# Redesigning a nanobody against a Ferrovibrio DUF465 protein

The target is a DUF465 domain-containing protein from Ferrovibrio: MTQTHVSLVNLQSQIHAAQQQEHDLREEREVCDMEFRAMNAHLGRISIRPRDMDDYDAVLRKRERISDEWRLASRKLITLQRRLEAAGLQ

The starting nanobody, numbered sequentially along its chain, is: EVQLVESGGGLVQPGGSLRLSCAASGFTDDVLEMSWVRQAPGKGLEWIGRIFFWRDTDYNPSLKSLVTISRDNSKNTLYLQMNSLRAEDTATYYCARSVFGDGGQEYWGQGTTVTVSS

Predicted structure:
Amino acid sequence: MTQTHVSLVNLQSQIHAAQQQEHDLREEREVCDMEFRAMNAHLGRISIRPRDMDDYDAVLRKRERISDEWRLASRKLITLQRRLEAAGLQ
Amino acid sequence: EVQLVESGGGLVQPGGSLRLSCAASGFTDDVLEMSWVRQAPGKGLEWIGRIFFWRDTDYNPSLKSLVTISRDNSKNTLYLQMNSLRAEDTATYYCARSVFGDGGQEYWGQGTTVTVSS
């Protein structure tokens, strides 16, 4: 077993972890999307009060945070996959 | 500036196949997620599916057996392969740079029209 072989096994493990992280955040993003759509539909049916705008803002901020986390996880996954491709393994 | 240009539309016979392309230009970063959407005459938007930079795909369950989405990252090009076309597949087909969630697509192409007719 060489240092190169150990490094490639470690890289593949990191890719698996990054894939799982991206997938988990992708699903959380889908939930945020559903919450946002439900909020828009609700607000379209009522007389909007200041508290309703606070709820809307909270949904938007969560959506933005999860989107940012997903983008970071996606960039990490791409970086690791490019590294594997450069090594001739994927 | 970002541009998305669809092509490959036209007239096809029922049962035929067609491959649409979407050329993307002007991006400053990797495009992580891209989508196909269609609009039949007089109807609303129908989501077809999406593809991620690492080529994972998700499809509208109603269309999954009829379509295949792919991408060529070296050419910044998105593809939609459609098979066994029927009159109900007549629509304008759009590619979109995927956006978070709510149909708020960040950018859309002009569309390419597919007509399925004898």

All structures and outcomes here are computed predictions, and none has been checked by experiment.

## F52Y and F100D

The binder's Phe52 in CDR2 rests against target Arg26 and Trp70, while its Phe100 in CDR3 meets target Arg29, Asp33, Arg63 and Ser67. Once F52Y and F100D are introduced, the nanobody is predicted to bind more loosely.

Tyr52 keeps the same partners, but Asp100 only grazes target Arg71, and binder Asp58 now sits near the like-charged target Glu30. Lost packing at position 100 is the likeliest cost. The starting design remains the current lead.

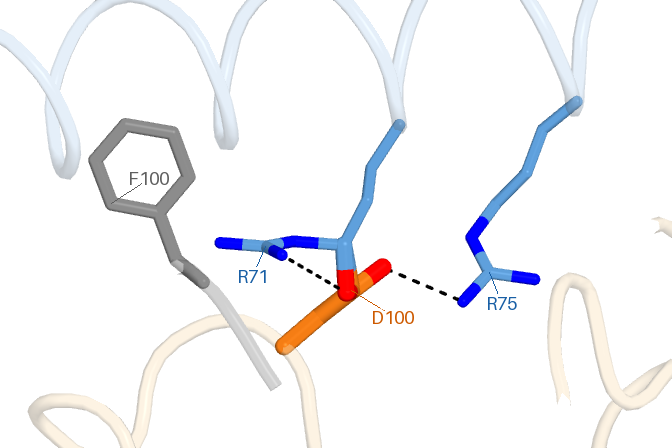
F100D near target Arg71 and Arg75, with the old binder laid onto the new pose (old side chain gray, new orange, target residues blue). Only one of the repeated predictions is pictured each time, with dashes for its possible hydrogen bonds; the text goes by what most predictions agree on, which may be fewer bonds.

## L32W, W54V and F100E

Binder Leu32 in CDR1 touches target Trp70, Arg71 and Ser74, and binder Trp54 covers target Glu22, Ser74, Leu77 and Ile78. Both change along with Phe100. The nanobody carrying L32W, W54V and F100E falls far short of the current lead in predicted binding.

No reliable bound arrangement emerges. Crowding at position 32 and the removal of two aromatic rings elsewhere could each contribute.

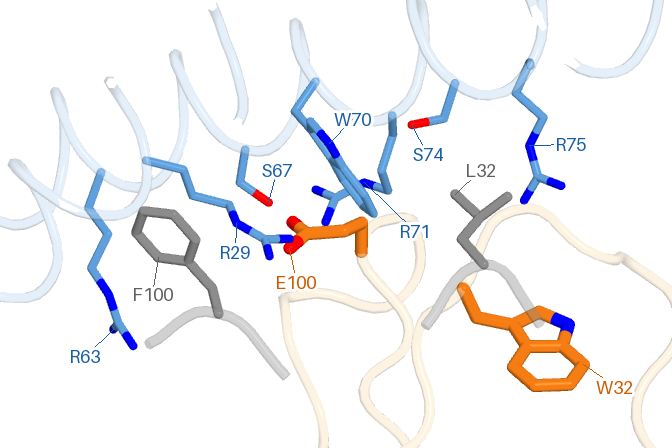
F100E and L32W laid onto the lead's pose, near target Arg63, Trp70 and Arg71.

## D29F and E33D

In CDR1, Asp29 and Glu33 form salt bridges with target Arg75 and Arg29, respectively. Under D29F and E33D, predicted affinity drops sharply.

The variant cannot be placed with confidence. Phenylalanine cannot form a salt bridge, and aspartate, one carbon shorter than glutamate, may keep the charge yet fail to reach its partner.

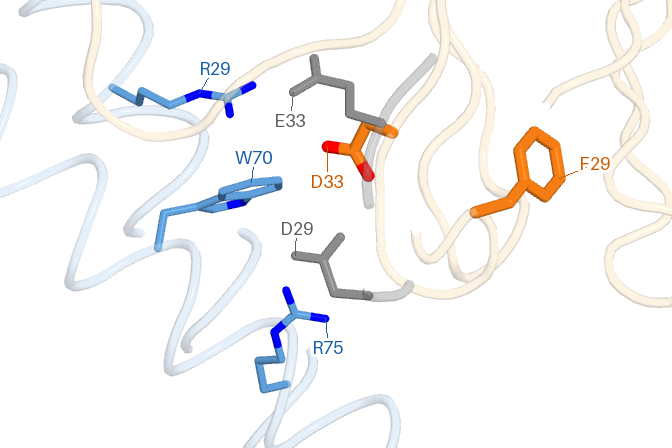
E33D and D29F laid onto the lead's pose, near target Arg29, Trp70 and Arg75.

## W54G and F100L

The binder's Trp54 and Phe100 cover separate target patches, around Leu77 and Arg63. Together, W54G and F100L greatly weaken modelled binding.

The new contacts are uncertain. Glycine removes the side chain entirely, and leucine keeps hydrophobicity without a flat ring, so both patches probably lose coverage.

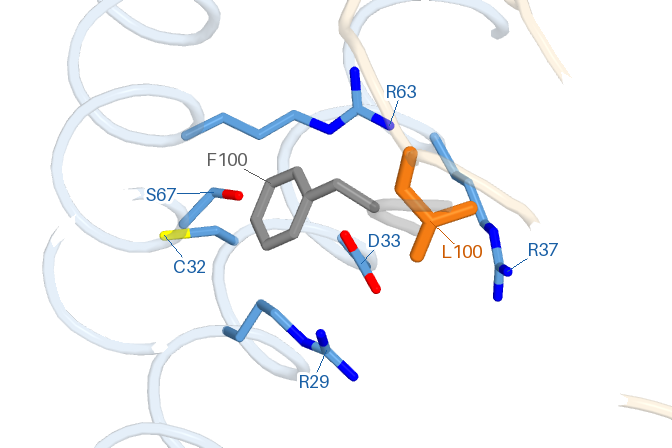
F100L laid onto the lead's pose, among target Arg29, Asp33, Arg63 and Ser67.

## W54R and F100G

The same two binder rings, which reach target Glu22 and Asp33 among other residues, now become arginine and glycine. With W54R and F100G in place, the nanobody is expected to bind far more loosely.

Arg54 retains packing only with target Leu77, and Gly100 makes no lasting contact. No salt bridge to target Glu22 appears, so the added charge seems to offer little in return for the lost surface.

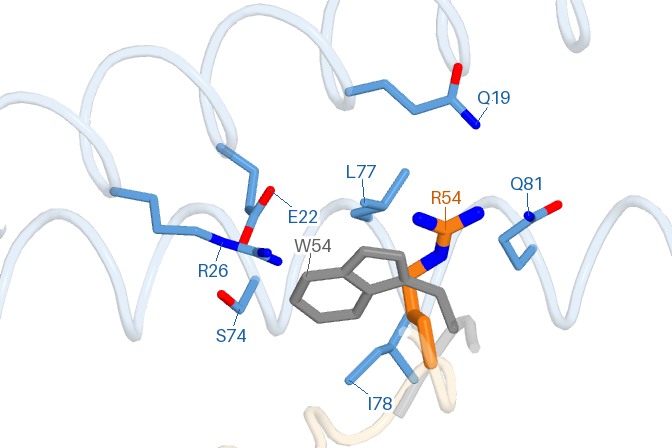
W54R beside target Glu22, Ser74, Leu77 and Ile78.

## F52Y, W54G and D56E

In CDR2, Phe52 and Trp54 lie against the target helix bearing Trp70 and Leu77, while binder Asp56 pairs with target Arg26 close to the acidic Glu22. The variant carrying F52Y, W54G and D56E is predicted to underperform the current lead by a wide margin.

Its position on the target is unresolved. Losing Trp54 is a plausible cause, since every variant so far that replaces it fares badly, though always alongside other substitutions.

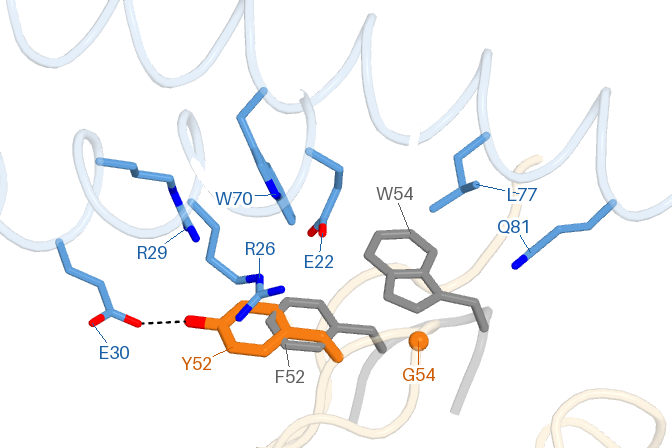
F52Y and W54G with target Glu22, Arg26, Trp70 and Leu77.

## L32Y and F53S

Binder Leu32 sits against target Trp70, Arg71 and Ser74, and binder Phe53 leans on target Ile78. Under L32Y and F53S, computed affinity falls steeply.

No dependable complex results. Tyrosine may be too bulky for the leucine's place, while a small, polar serine would cover the target's isoleucine poorly.

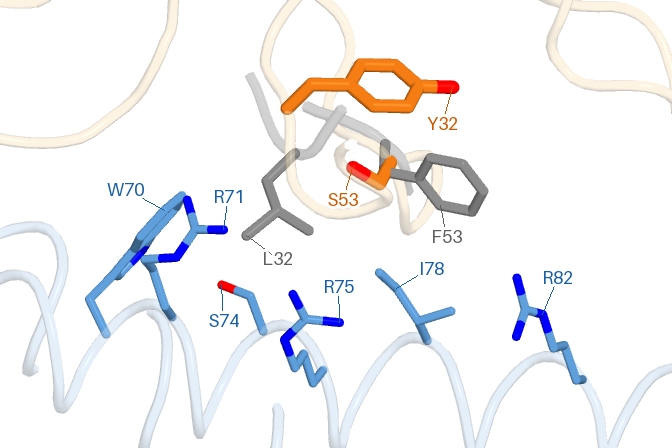
L32Y and F53S with target Trp70, Arg71, Ser74 and Ile78.

## D30E and F52W

Binder Asp30 forms a salt bridge with target Arg82, and binder Phe52 contacts target Arg26 and Trp70. D30E and F52W severely weaken predicted binding.

The binding geometry becomes uncertain. Both substitutions preserve chemical class while adding size, which suggests that at least one position has little room to spare.

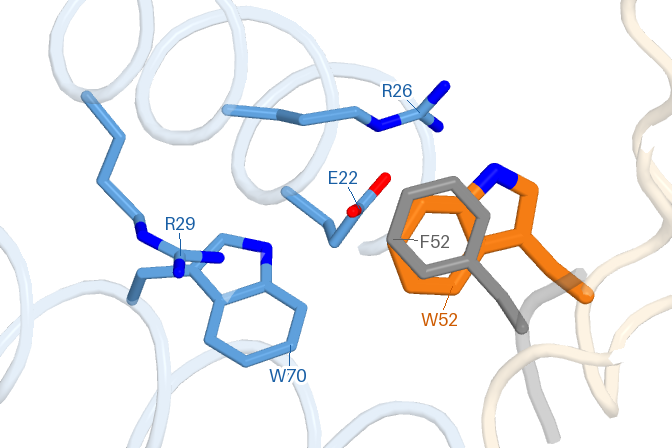
F52W among target Glu22, Arg26, Arg29 and Trp70.

## E33W and G101H

Binder Glu33 pairs with target Arg29, whereas binder Gly101 only brushes target Asp33 and Arg63. Once E33W and G101H are made, the nanobody is predicted to hold the target much more loosely.

There is no trustworthy structure to inspect. Tryptophan gives up the salt bridge, and histidine may prevent a backbone bend that glycine allows in CDR3.

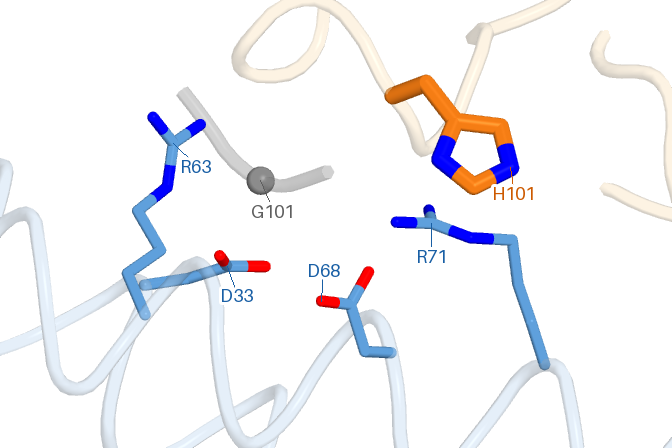
G101H laid onto the lead's pose, near target Asp33, Arg63, Asp68 and Arg71.

## E33S, D56S and G103N

The binder's Glu33 and Asp56 engage target Arg29 and Arg26, while its Gly103 has no regular partner. The nanobody bearing E33S, D56S and G103N trails far behind the current lead in modelled binding.

Its placement is unclear. Serine can form hydrogen bonds but cannot balance a charge, so the two target arginines may become harder to bury.

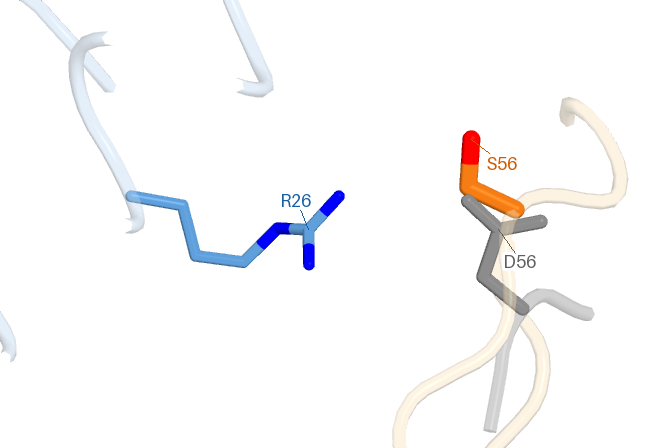
D56S beside target Arg26.

## W54L, D56T and F100L

Binder Trp54 and Phe100 supply packing around target Leu77 and Arg63, and binder Asp56 bridges to target Arg26. W54L, D56T and F100L greatly reduce expected binding.

No convincing fit is found. Hydrophobicity alone may not replace the broad aromatic faces, although the missing charge at position 56 could also be responsible.

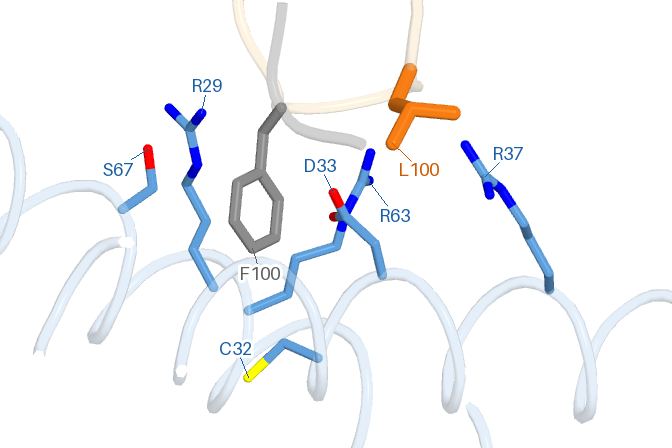
F100L laid onto the lead's pose, near target Arg29, Asp33, Arg63 and Ser67.

## F53L, F100Y and D102N

Binder Phe53 touches target Ile78, binder Phe100 meets target Arg29, Asp33, Arg63 and Ser67, and binder Asp102 has no stable contact. Once F53L, F100Y and D102N are introduced, the nanobody is predicted to bind more tightly.

Leu53 still covers target Ile78, and Tyr100 settles against target Arg63, Glu64 and Ser67. Backbone hydrogen bonds now link binder Val99, Asn102 and Gly103 to target Arg29, Glu30 and Asp33, respectively, although binder Asp29 loses its salt bridge to target Arg75.

Removing the negative charge at position 102 may let CDR3 approach this acidic stretch of helix, but the individual effects cannot be separated. All three substitutions are carried forward in the current lead.

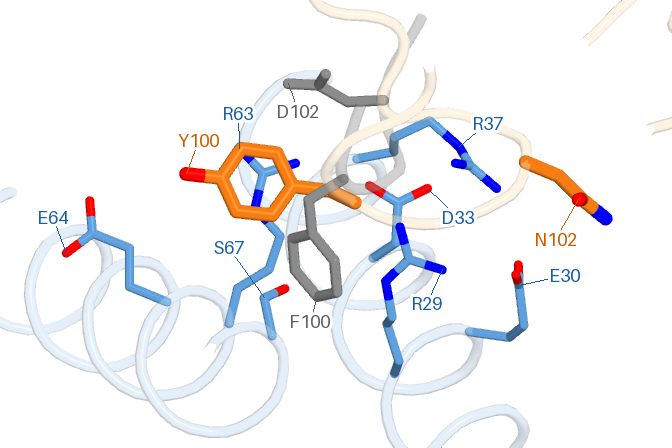
F100Y and D102N with target Glu30, Asp33, Arg63, Glu64 and Ser67.

## Y100Q and G104H

Binder Tyr100 lies against target Arg63, Glu64 and Ser67, and binder Gly104 skims target Asp33. The variant with Y100Q and G104H is predicted to bind far less well than the current lead.

Gln100 makes a backbone hydrogen bond with target Arg71, and His104 just reaches target Arg63. The binder's Asp29 regains its salt bridge, but its Val99 and Gly103 lose their backbone bonds, suggesting that CDR3 has shifted out of place.

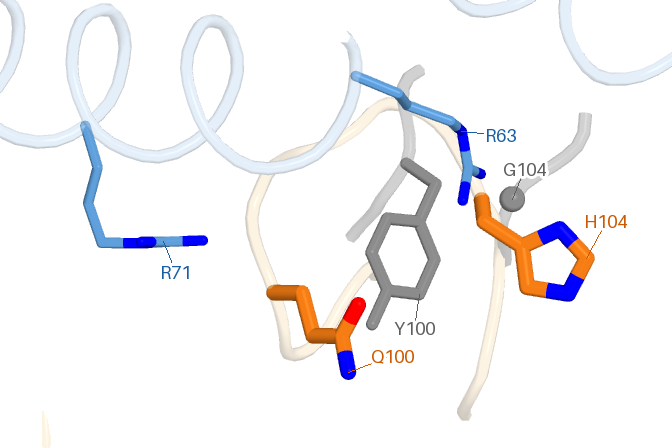
Y100Q and G104H near target Arg63 and Arg71, with the old binder laid onto the new pose.

## D30W, E33W and R50K

Binder Asp30 now only grazes target Arg82. The binder's Glu33 and Arg50 pair with target Arg29 and Glu30, respectively, though each also lies near like charge. Under D30W, E33W and R50K, modelled affinity plunges.

The contacts cannot be assigned reliably. A bulky, neutral residue at position 33 and a shorter base at position 50 may disrupt these neighbouring salt bridges.

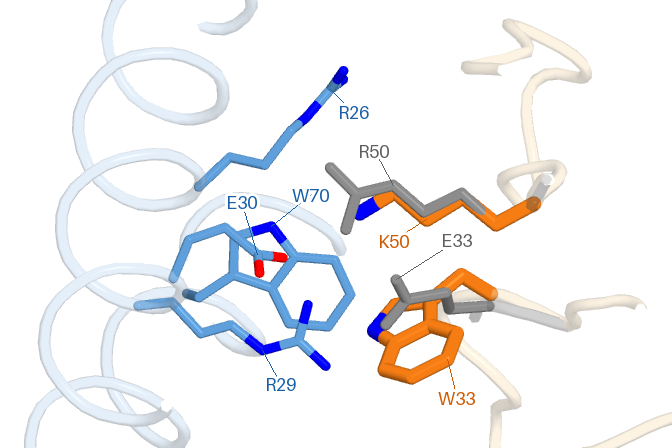
R50K and E33W laid onto the lead's pose, near target Arg26, Arg29, Glu30 and Trp70.

## N102R and G103H

Binder Asn102 and Gly103 make backbone hydrogen bonds with target Glu30 and Asp33. N102R and G103H improve predicted binding.

Arg102 keeps the bond to target Glu30, His103 rests against target Arg37 in place of the glycine's bond, and binder Tyr100 gains a hydrogen bond to target Glu64. The added packing and a positive charge near the target's acids may both help, although Arg102 shows no salt bridge. Both substitutions join the current lead.

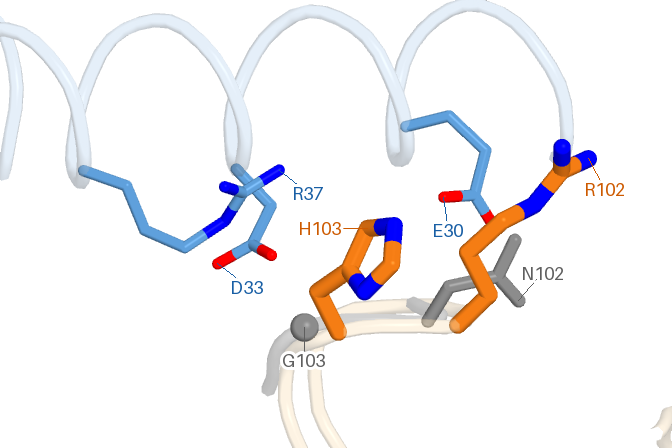
G103H and N102R with target Glu30, Asp33 and Arg37.

## R50H, S98R and G104E

Binder Arg50 bridges to target Glu30, while binder Ser98 and Gly104 lightly touch target Arg29 and Asp33, respectively. With R50H, S98R and G104E installed, the nanobody is expected to bind much more loosely.

No clear binding mode emerges. The shorter, mostly neutral histidine probably loses the salt bridge, and the other two substitutions could each bring like charges together.

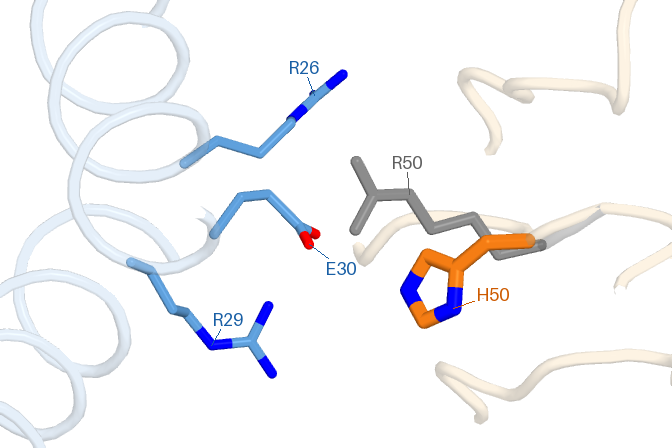
R50H laid onto the lead's pose, near target Arg26, Arg29 and Glu30.

## F52M, Y100R and G101R

Binder Phe52 contacts target Arg26 and Trp70. In CDR3, Tyr100 packs around target Arg63 and bonds to target Glu64, while Gly101 brushes target Arg29 and Glu30. The variant carrying F52M, Y100R and G101R greatly underperforms the current lead in computed binding.

Its orientation is uncertain. Removing two rings while adding two arginines to face an arginine-rich surface plausibly combines poorer packing with repulsion.

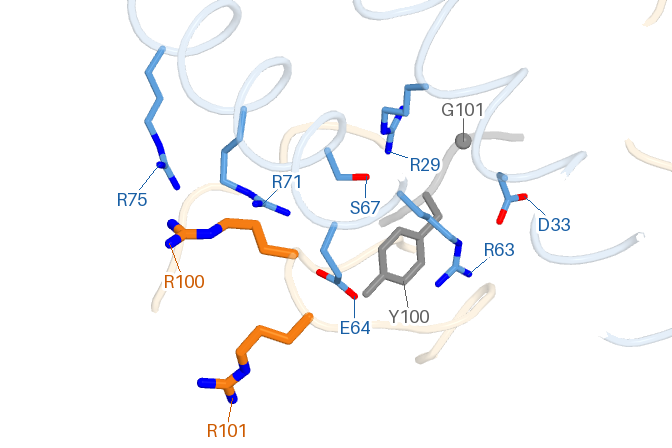
Y100R and G101R laid onto the lead's pose, near target Arg29, Asp33, Arg63 and Glu64.

## E33A, D56A and R102E

Binder Glu33 and Asp56 pair with target Arg29 and Arg26, and binder Arg102 has a backbone bond with target Glu30. Under E33A, D56A and R102E, predicted affinity goes down sharply.

The complex is poorly defined. Alanine can sustain neither salt bridge, and glutamate returns a negative charge to position 102, where the target's acids may repel it.

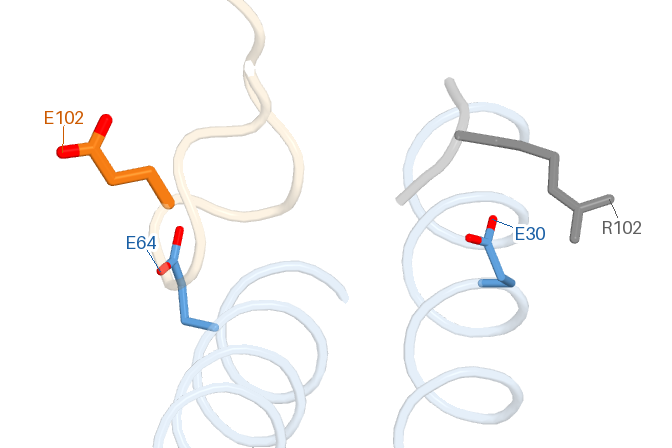
R102E laid onto the lead's pose, with target Glu30 and Glu64.

## L32V, Y100E and H103D

Binder Leu32 touches target Trp70, Arg71 and Ser74. In CDR3, Tyr100 meets target Asp33, Arg63, Glu64 and Ser67, and binder His103 lies against target Arg37. L32V, Y100E and H103D weaken predicted binding.

Val32 contacts target Trp70 and Ile78, while Glu100 and Asp103 form salt bridges with target Arg63 and Arg37. These pairs apparently fail to repay the narrower packing and the loss of binder Arg102's backbone bond, and the current lead stands.

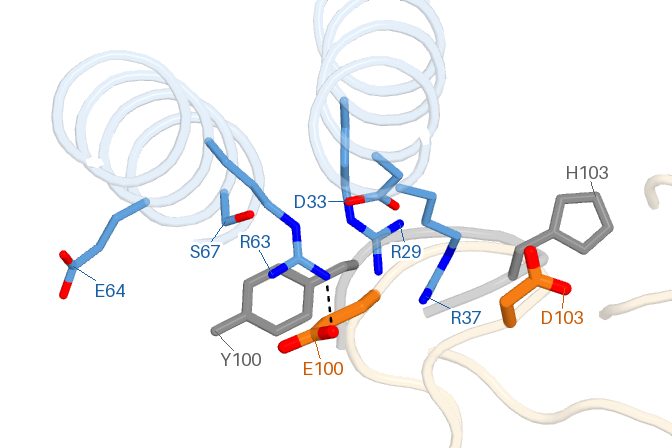
Y100E and H103D with target Asp33, Arg37, Arg63 and Glu64.

## The final design and what the target favors

The best design combines F53L, F100Y, D102R (by way of asparagine) and G103H. It is predicted to bind better than the starting nanobody, with moderate confidence in its interface.

Its sequence is: EVQLVESGGGLVQPGGSLRLSCAASGFTDDVLEMSWVRQAPGKGLEWIGRIFLWRDTDYNPSLKSLVTISRDNSKNTLYLQMNSLRAEDTATYYCARSVYGRHGQEYWGQGTTVTVSS

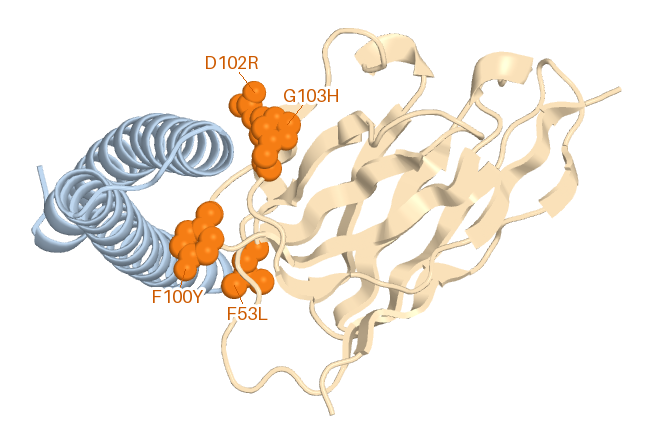
The final complex, with the target pale blue, the binder pale orange and side chains that differ from the start as orange spheres.

The predictions favor a hydrophobic group of binder Leu32, Phe52, Leu53 and Trp54 against the target helix from Trp70 to Ile78. Beside it, they favor acids at binder positions 33, 56 and 58 facing target Arg29 and Arg26, with binder Arg50 opposite target Glu30. In CDR3, they prefer an aromatic residue at position 100, where tyrosine can also bond to target Glu64, a non-acidic residue at 102, and histidine at 103 against target Arg37. Backbone hydrogen bonds tie this loop to target Arg29 and Glu30.

Because substitutions always come in groups, these preferences are inferences. The predictions argue against replacing binder Trp54, enlarging positions 32 or 52, disturbing the central salt bridges, or giving up the ring at position 100, even for a new charge pair.